Scientist: The target is the uncharacterized protein MT1330 from Mycobacterium tuberculosis: MFTRRFAASMVGTTLTAATLGLAALGFAGTASASSTDEAFLAQLQADGITPPSAARAIKDAHAVCDALDEGHSAKAVIKAVAKATGLSAKGAKTFAVDAASAYCPQYVTSS

The starting minibinder is: PIEIFKYYLKKFKKRPSVRLIKILARLAAAISDYLRRFGTERERRELKRAFREYKRDLEKYLKKESGRTARIIEMNIALIEYLIDQL

This is the structural model for those sequences.
Amino acid sequence: MFTRRFAASMVGTTLTAATLGLAALGFAGTASASSTDEAFLAQLQADGITPPSAARAIKDAHAVCDALDEGHSAKAVIKAVAKATGLSAKGAKTFAVDAASAYCPQYVTSS
Amino acid sequence: PIEIFKYYLKKFKKRPSVRLIKILARLAAAISDYLRRFGTERERRELKRAFREYKRDLEKYLKKESGRTARIIEMNIALIEYLIDQL
Repeated sequence: MFTRRFAASMVGTTLTAATLGLAALGFAGTASASSTDEAFLAQLQADGITPPSAARAIKDAHAVCDALDEGHSAKAVIKAVAKATGLSAKGAKTFAVDAASAYCPQYVTSS
Repeated sequence: PIEIFKYYLKKFKKRPSVRLIKILARLAAAISDYLRRFGTERERRELKRAFREYKRDLEKYLKKESGRTARIIEMNIALIEYLIDQL
């Protein structure tokens, strides 16, 4: 029986390191991450952003949307992301775009 | 495809609106994804030029807006900058 390397890869395997997929995608507890969460984490990986954990990335992404909904400017939100994550200004902007596209698309694109 | 983006960009330049921003954002995302995968270097350069023009127009519109609309414009500036970098 050959193991589906893609299946483990697609699920992101168990969360064991700072890689995106394990806590959200392959965890023993369940696939508690939504398909939106999986798409968001995949987009971060495609953009070269490696969060300390999937859970932290998802939490920070919702915080982006919450801050925008509370009336904070996008510039202020991006600056706060850079401070909280240690990402460069460009990385923080990318993170904020990915987060808003996933969780509050009314600020970017509407599908 | 790039011509469709330019058509709506011309409309945006004449009369900016959030509705047009949503249209341009969807077009920008779709066309950039296509040209990254299948486009020529010349096509990607042409799209980047159009995106830089759109960014300047968004920045101009931002100066006239506040509140939620300003937040939408700022996020779309961030989006277009991101798409330019991916091309």

All structures and binding effects here are computed, not measured.

What happens with phenylalanine in place of the binder's Met75?

Colleague: Met75 nestles among the target's Leu68, Ala74, Ala96, Val97, Tyr107 and Val108. Predicted binding is about the same, so the starting design remains the current lead. The candidate cannot be placed reliably, leaving the ring's fit unknown.

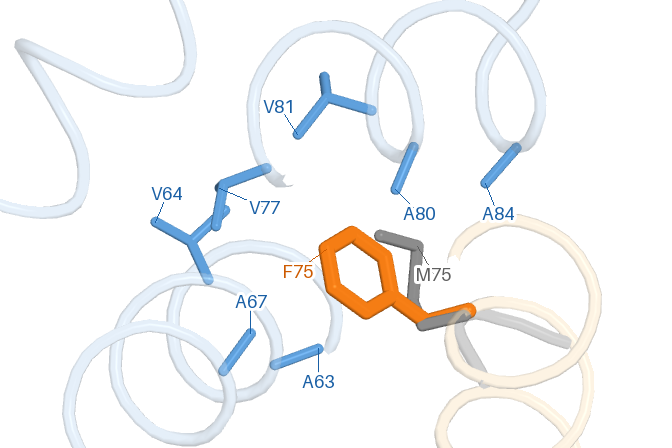
Phenylalanine (orange) in place of Met75 (gray), with the old binder overlaid on the new pose and target residues including Val64, Val77 and Val81 in blue. Each close-up shows one of several predicted models, with close polar atoms joined by dashes; the description keeps to bonds found in a majority of the models.

Scientist: And histidine in place of Arg71, with glutamate in place of Ala78?

Colleague: Arg71 hydrogen-bonds to the target backbone at Leu68 and Gly71 and touches His72 and Tyr107, while Ala78 meets the target's Lys93. The modelled interaction gets weaker. With no dependable structure and two replacements, neither can be singled out.

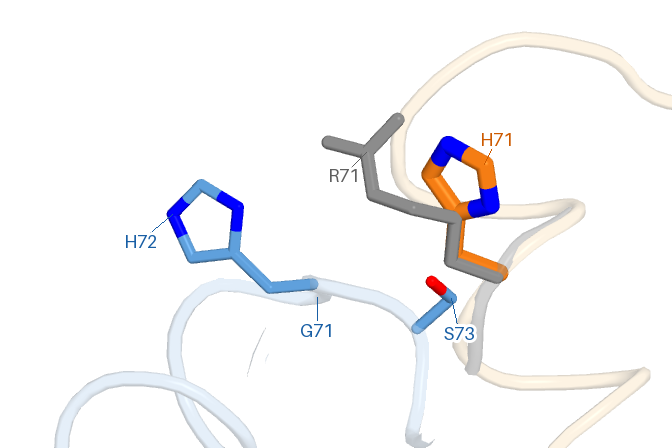
Histidine in place of Arg71, overlaid near the target's Gly71, His72 and Ser73.

Scientist: What about tryptophan in place of Arg71, alone?

Colleague: That removes the same backbone-bonding arginine, and is predicted to weaken binding. The pose is uncertain, but a bulky ring may be unable to reproduce those bonds.

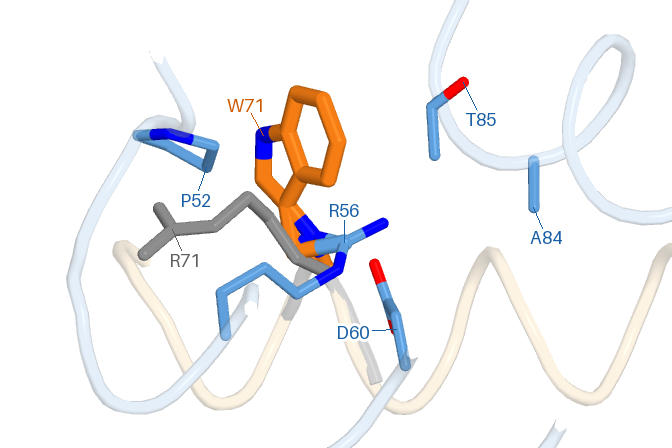
Tryptophan in place of Arg71, overlaid near the target's Pro52, Arg56 and Asp60.

Scientist: Methionine in place of Glu74, plus tryptophan in place of Glu81?

Colleague: Glu74 bonds to the backbone of the target's Ala74, and Glu81 forms a salt bridge with its Lys93. Predicted binding is weaker. Losing these polar contacts could be responsible, though no trustworthy pose confirms it.

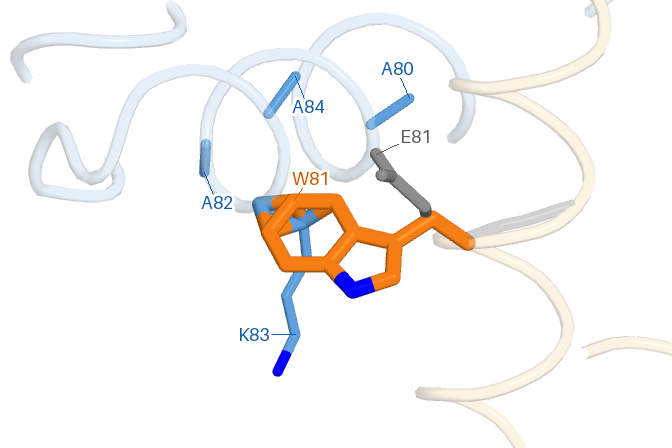
Tryptophan in place of Glu81, overlaid near the target's Ala80, Lys83 and Ala84.

Scientist: How does glutamate in place of Arg26 fare?

Colleague: Arg26, on the binder's second helix, only grazes the target's Thr109 and Ser110. The modelled interaction gets weaker. The new placement is unclear, and such light contacts do not explain the loss.

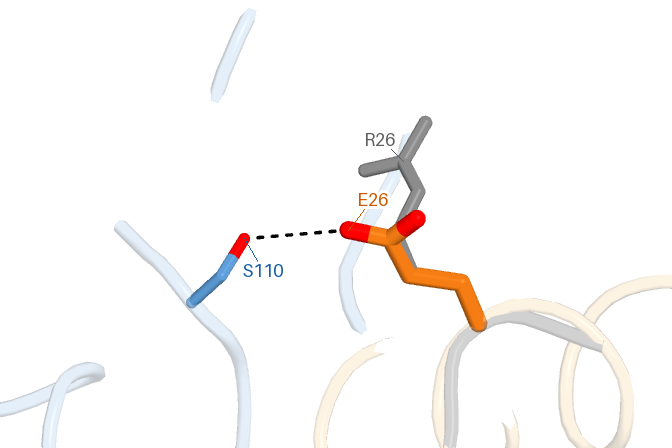
Glutamate in place of Arg26, overlaid near the target's Ser110.

Scientist: Suppose we have tyrosine in place of both Lys22 and Glu74?

Colleague: Lys22, on the second helix, rests against the target's Ser110, and Glu74, on the fourth, bonds to its Ala74. Predicted binding is much stronger, and this becomes the current lead. Tyr22 hydrogen-bonds to the target's Gln106 backbone and lies along its Val108, Thr109 and Ser110. Tyr74 covers the target's Ala74, Lys75 and Ile78. The binder's Leu79 also reaches the target's Val97, although hydrogen bonds to its Tyr107 disappear. The broad rings probably bury more surface, but their contributions are not separated here.

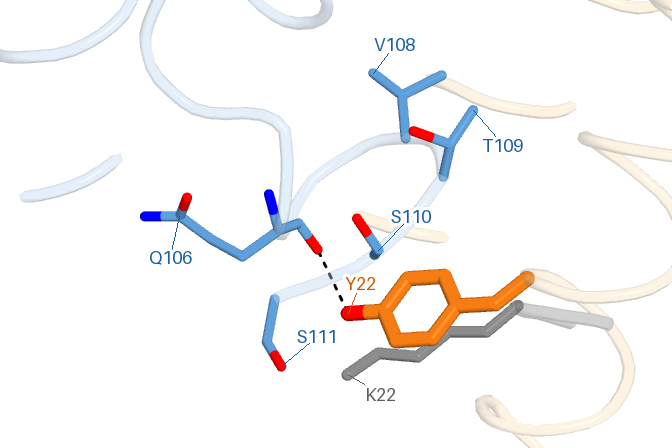
Tyrosine in place of Lys22, beside the target's Gln106, Val108, Thr109 and Ser110.

Scientist: On that background, what does glutamine in place of Glu65 do?

Colleague: Glu65 sits in a binder loop without lasting target contact. Predicted binding is essentially unchanged, and the current lead stays. Glutamine finds no partner either, and new contacts elsewhere, with the target's Leu22, Ala23 and Leu25, bring no evident benefit.

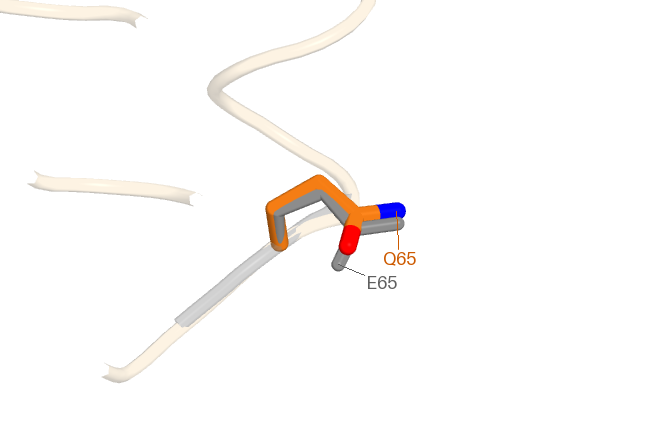
Glutamine in place of Glu65, overlaid, with no target residue near enough to draw.

Scientist: And glutamine in place of Arg71?

Colleague: Arg71 now bonds to the target's Leu68 backbone and touches its Gly71, Ser73 and Tyr107. The replacement is predicted to strengthen binding and is carried forward. Gln71 bonds to the target backbone at both Leu68 and His72. Its flexible amide may suit those groups better than the rigid rings tried earlier.

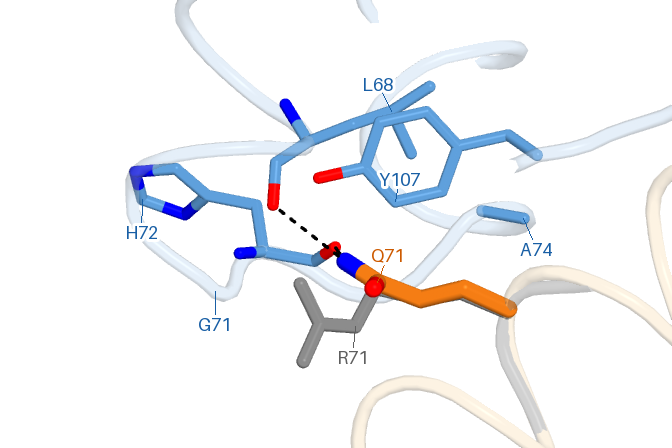
Glutamine in place of Arg71, overlaid near the target's Leu68, His72 and Tyr107.

Scientist: What of phenylalanine in place of Tyr61, with glutamate in place of Tyr74?

Colleague: Tyr61, on the third helix, has no stable target contact, while Tyr74 lies on the target's Ala74, Lys75 and Ile78. The modelled interaction holds level, so neither is kept. Phe61 stays unengaged, and Glu74 bonds to the target backbone at Ala74 and Lys75, perhaps offsetting the lost packing.

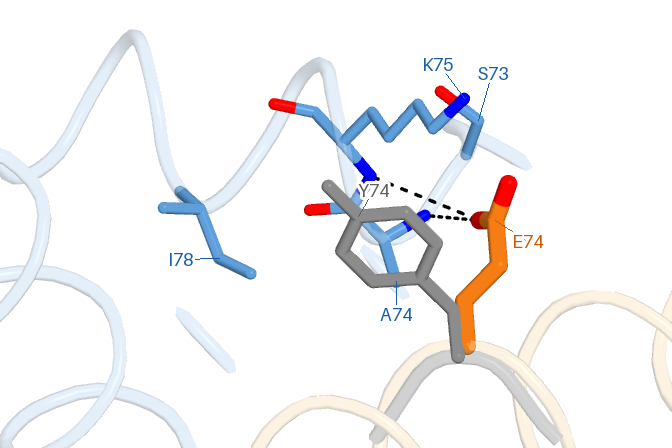
Glutamate in place of Tyr74, beside the target's Ala74, Lys75 and Ile78.

Scientist: Arginine in place of Tyr22, together with lysine in place of Tyr82?

Colleague: Tyr22 lies along the target's C-terminal tail, and Tyr82 hydrogen-bonds to its Asp47 and touches its Thr94. Predicted binding is about the same, and the current lead stands. The pose shifts, with Arg22 contacting only the target's Thr109 and Lys82 forming salt bridges to its Asp47 and Asp98. A loss at one position may cancel a gain at the other.

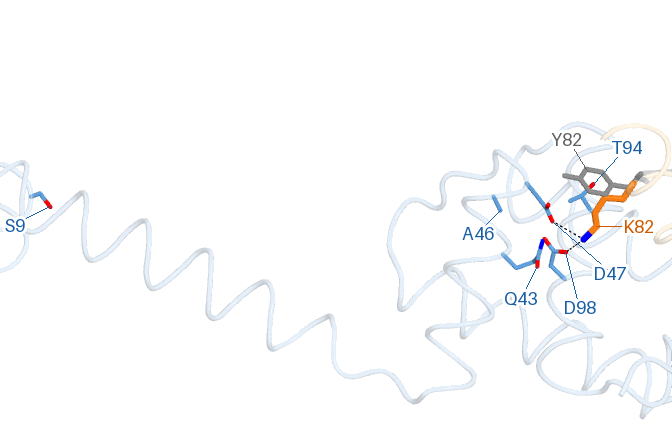
Lysine in place of Tyr82, beside the target's Asp47, Thr94 and Asp98.

Scientist: How about histidine in place of Arg68 and isoleucine in place of Asp85?

Colleague: Arg68 leans on the target's Gln106, and Asp85 pairs with its Lys90. Predicted binding is much weaker. No reliable arrangement emerges. Isoleucine cannot keep the salt bridge, which may matter, but either replacement could be at fault.

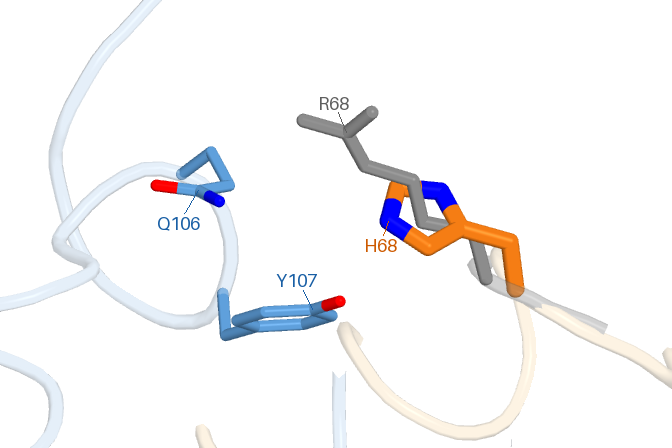
Histidine in place of Arg68, near the target's Gln106 and Tyr107.

Scientist: Tyrosine in place of Arg37?

Colleague: Arg37, on the second helix, just brushes the target's Thr16. The modelled interaction hardly changes, so arginine stays. Tyrosine makes no persistent contact, suggesting a peripheral position.

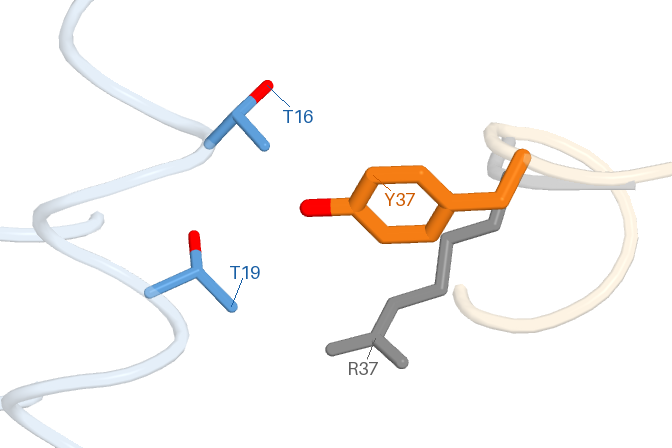
Tyrosine in place of Arg37, near the target's Thr16 and Thr19.

Scientist: And serine in place of Ala29?

Colleague: Ala29, on the same helix, has no regular target partner. Predicted binding stays level, and the current lead is retained. Serine's hydroxyl apparently finds nothing on the target to hold.

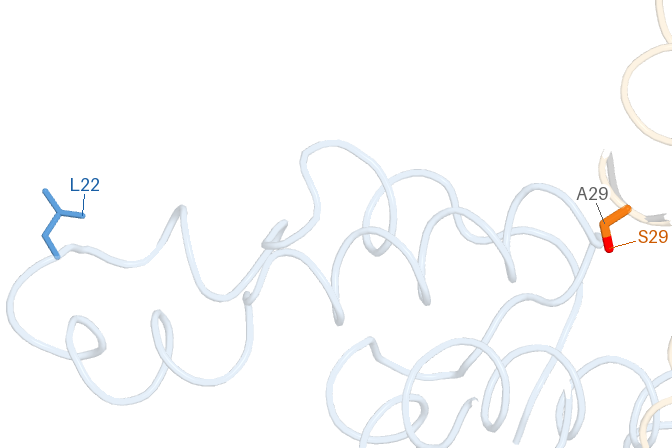
Serine in place of Ala29, near the target's Leu22.

Scientist: What comes of valine in place of Ile72 and asparagine in place of Tyr82?

Colleague: Ile72 touches the target's Tyr107, and Tyr82 its Asp47 and Thr94. Predicted binding is similar, so neither is adopted. Valine keeps the Tyr107 contact, Asn82 hydrogen-bonds to the target's Arg4 and Thr94, and the binder's Gln86 picks up Asp47. The rearranged bonds may compensate for the missing ring.

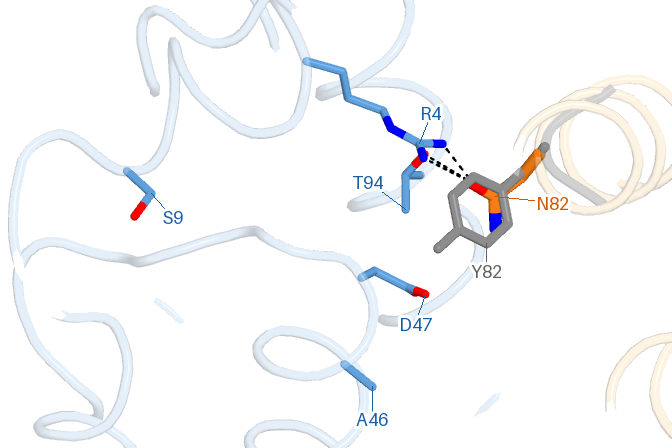
Asparagine in place of Tyr82, beside the target's Arg4, Asp47 and Thr94.

Scientist: What about arginine in place of Gln71, with lysine in place of Tyr82?

Colleague: Gln71 bonds to the target backbone at Leu68 and His72, and Tyr82 to the target's Asp47. The modelled interaction gets slightly stronger, making this the current lead. Arg71 resumes its earlier contacts, Lys82 bridges the target's Asp47 and Asp98, and the binder's Gln86 also bonds to Asp47. Since glutamine previously outperformed arginine, the gain probably comes from placing lysine's positive charge by those acids.

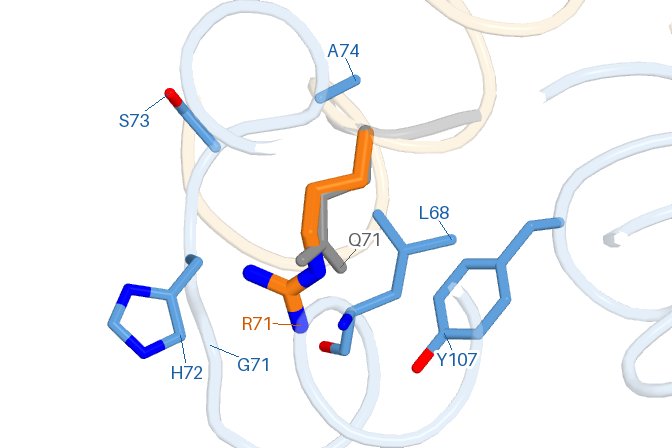
Arginine in place of Gln71, beside the target's Leu68, Gly71, Ser73 and Tyr107.

Scientist: Which design is best overall?

Colleague: That candidate, with this sequence: PIEIFKYYLKKFKKRPSVRLIYILARLAAAISDYLRRFGTERERRELKRAFREYKRDLEKYLKKESGRTARIIYMNIALIEKLIDQL

It differs from the start by Tyr22, Tyr74 and Lys82. Its predicted binding is much stronger, and its interface is modelled with confidence.

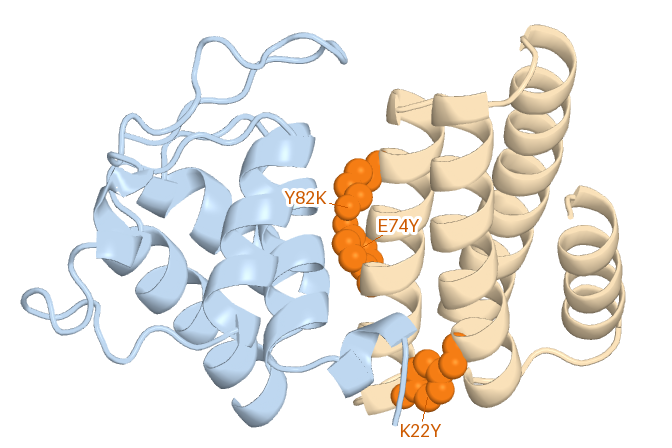
The final complex, with the target pale blue, the binder pale orange and side chains that differ from the start as orange spheres.

Scientist: So what does this target want from a binder?

Colleague: The predictions favor a fourth helix with a nonpolar center: Ile72, Met75 and Leu79 against the target patch around Val97 and Tyr107. Complementary charges follow, with binder Lys82 facing the target's Asp47 and Asp98, and binder Glu81 and Asp85 facing its Lys93 and Lys90. Binder position 71 suits a flexible hydrogen-bond donor, with glutamine ahead of arginine when compared directly.

Tyrosines at binder positions 22 and 74 together bring the largest predicted gain, covering the target's tail and its Ile78 region, though each can be exchanged alongside another replacement at little cost. The predictions argue against rings at 71 and glutamate at 26. Less certainly, because the evidence comes from paired replacements, they also discourage trading the acids at 81 and 85 for hydrophobic side chains.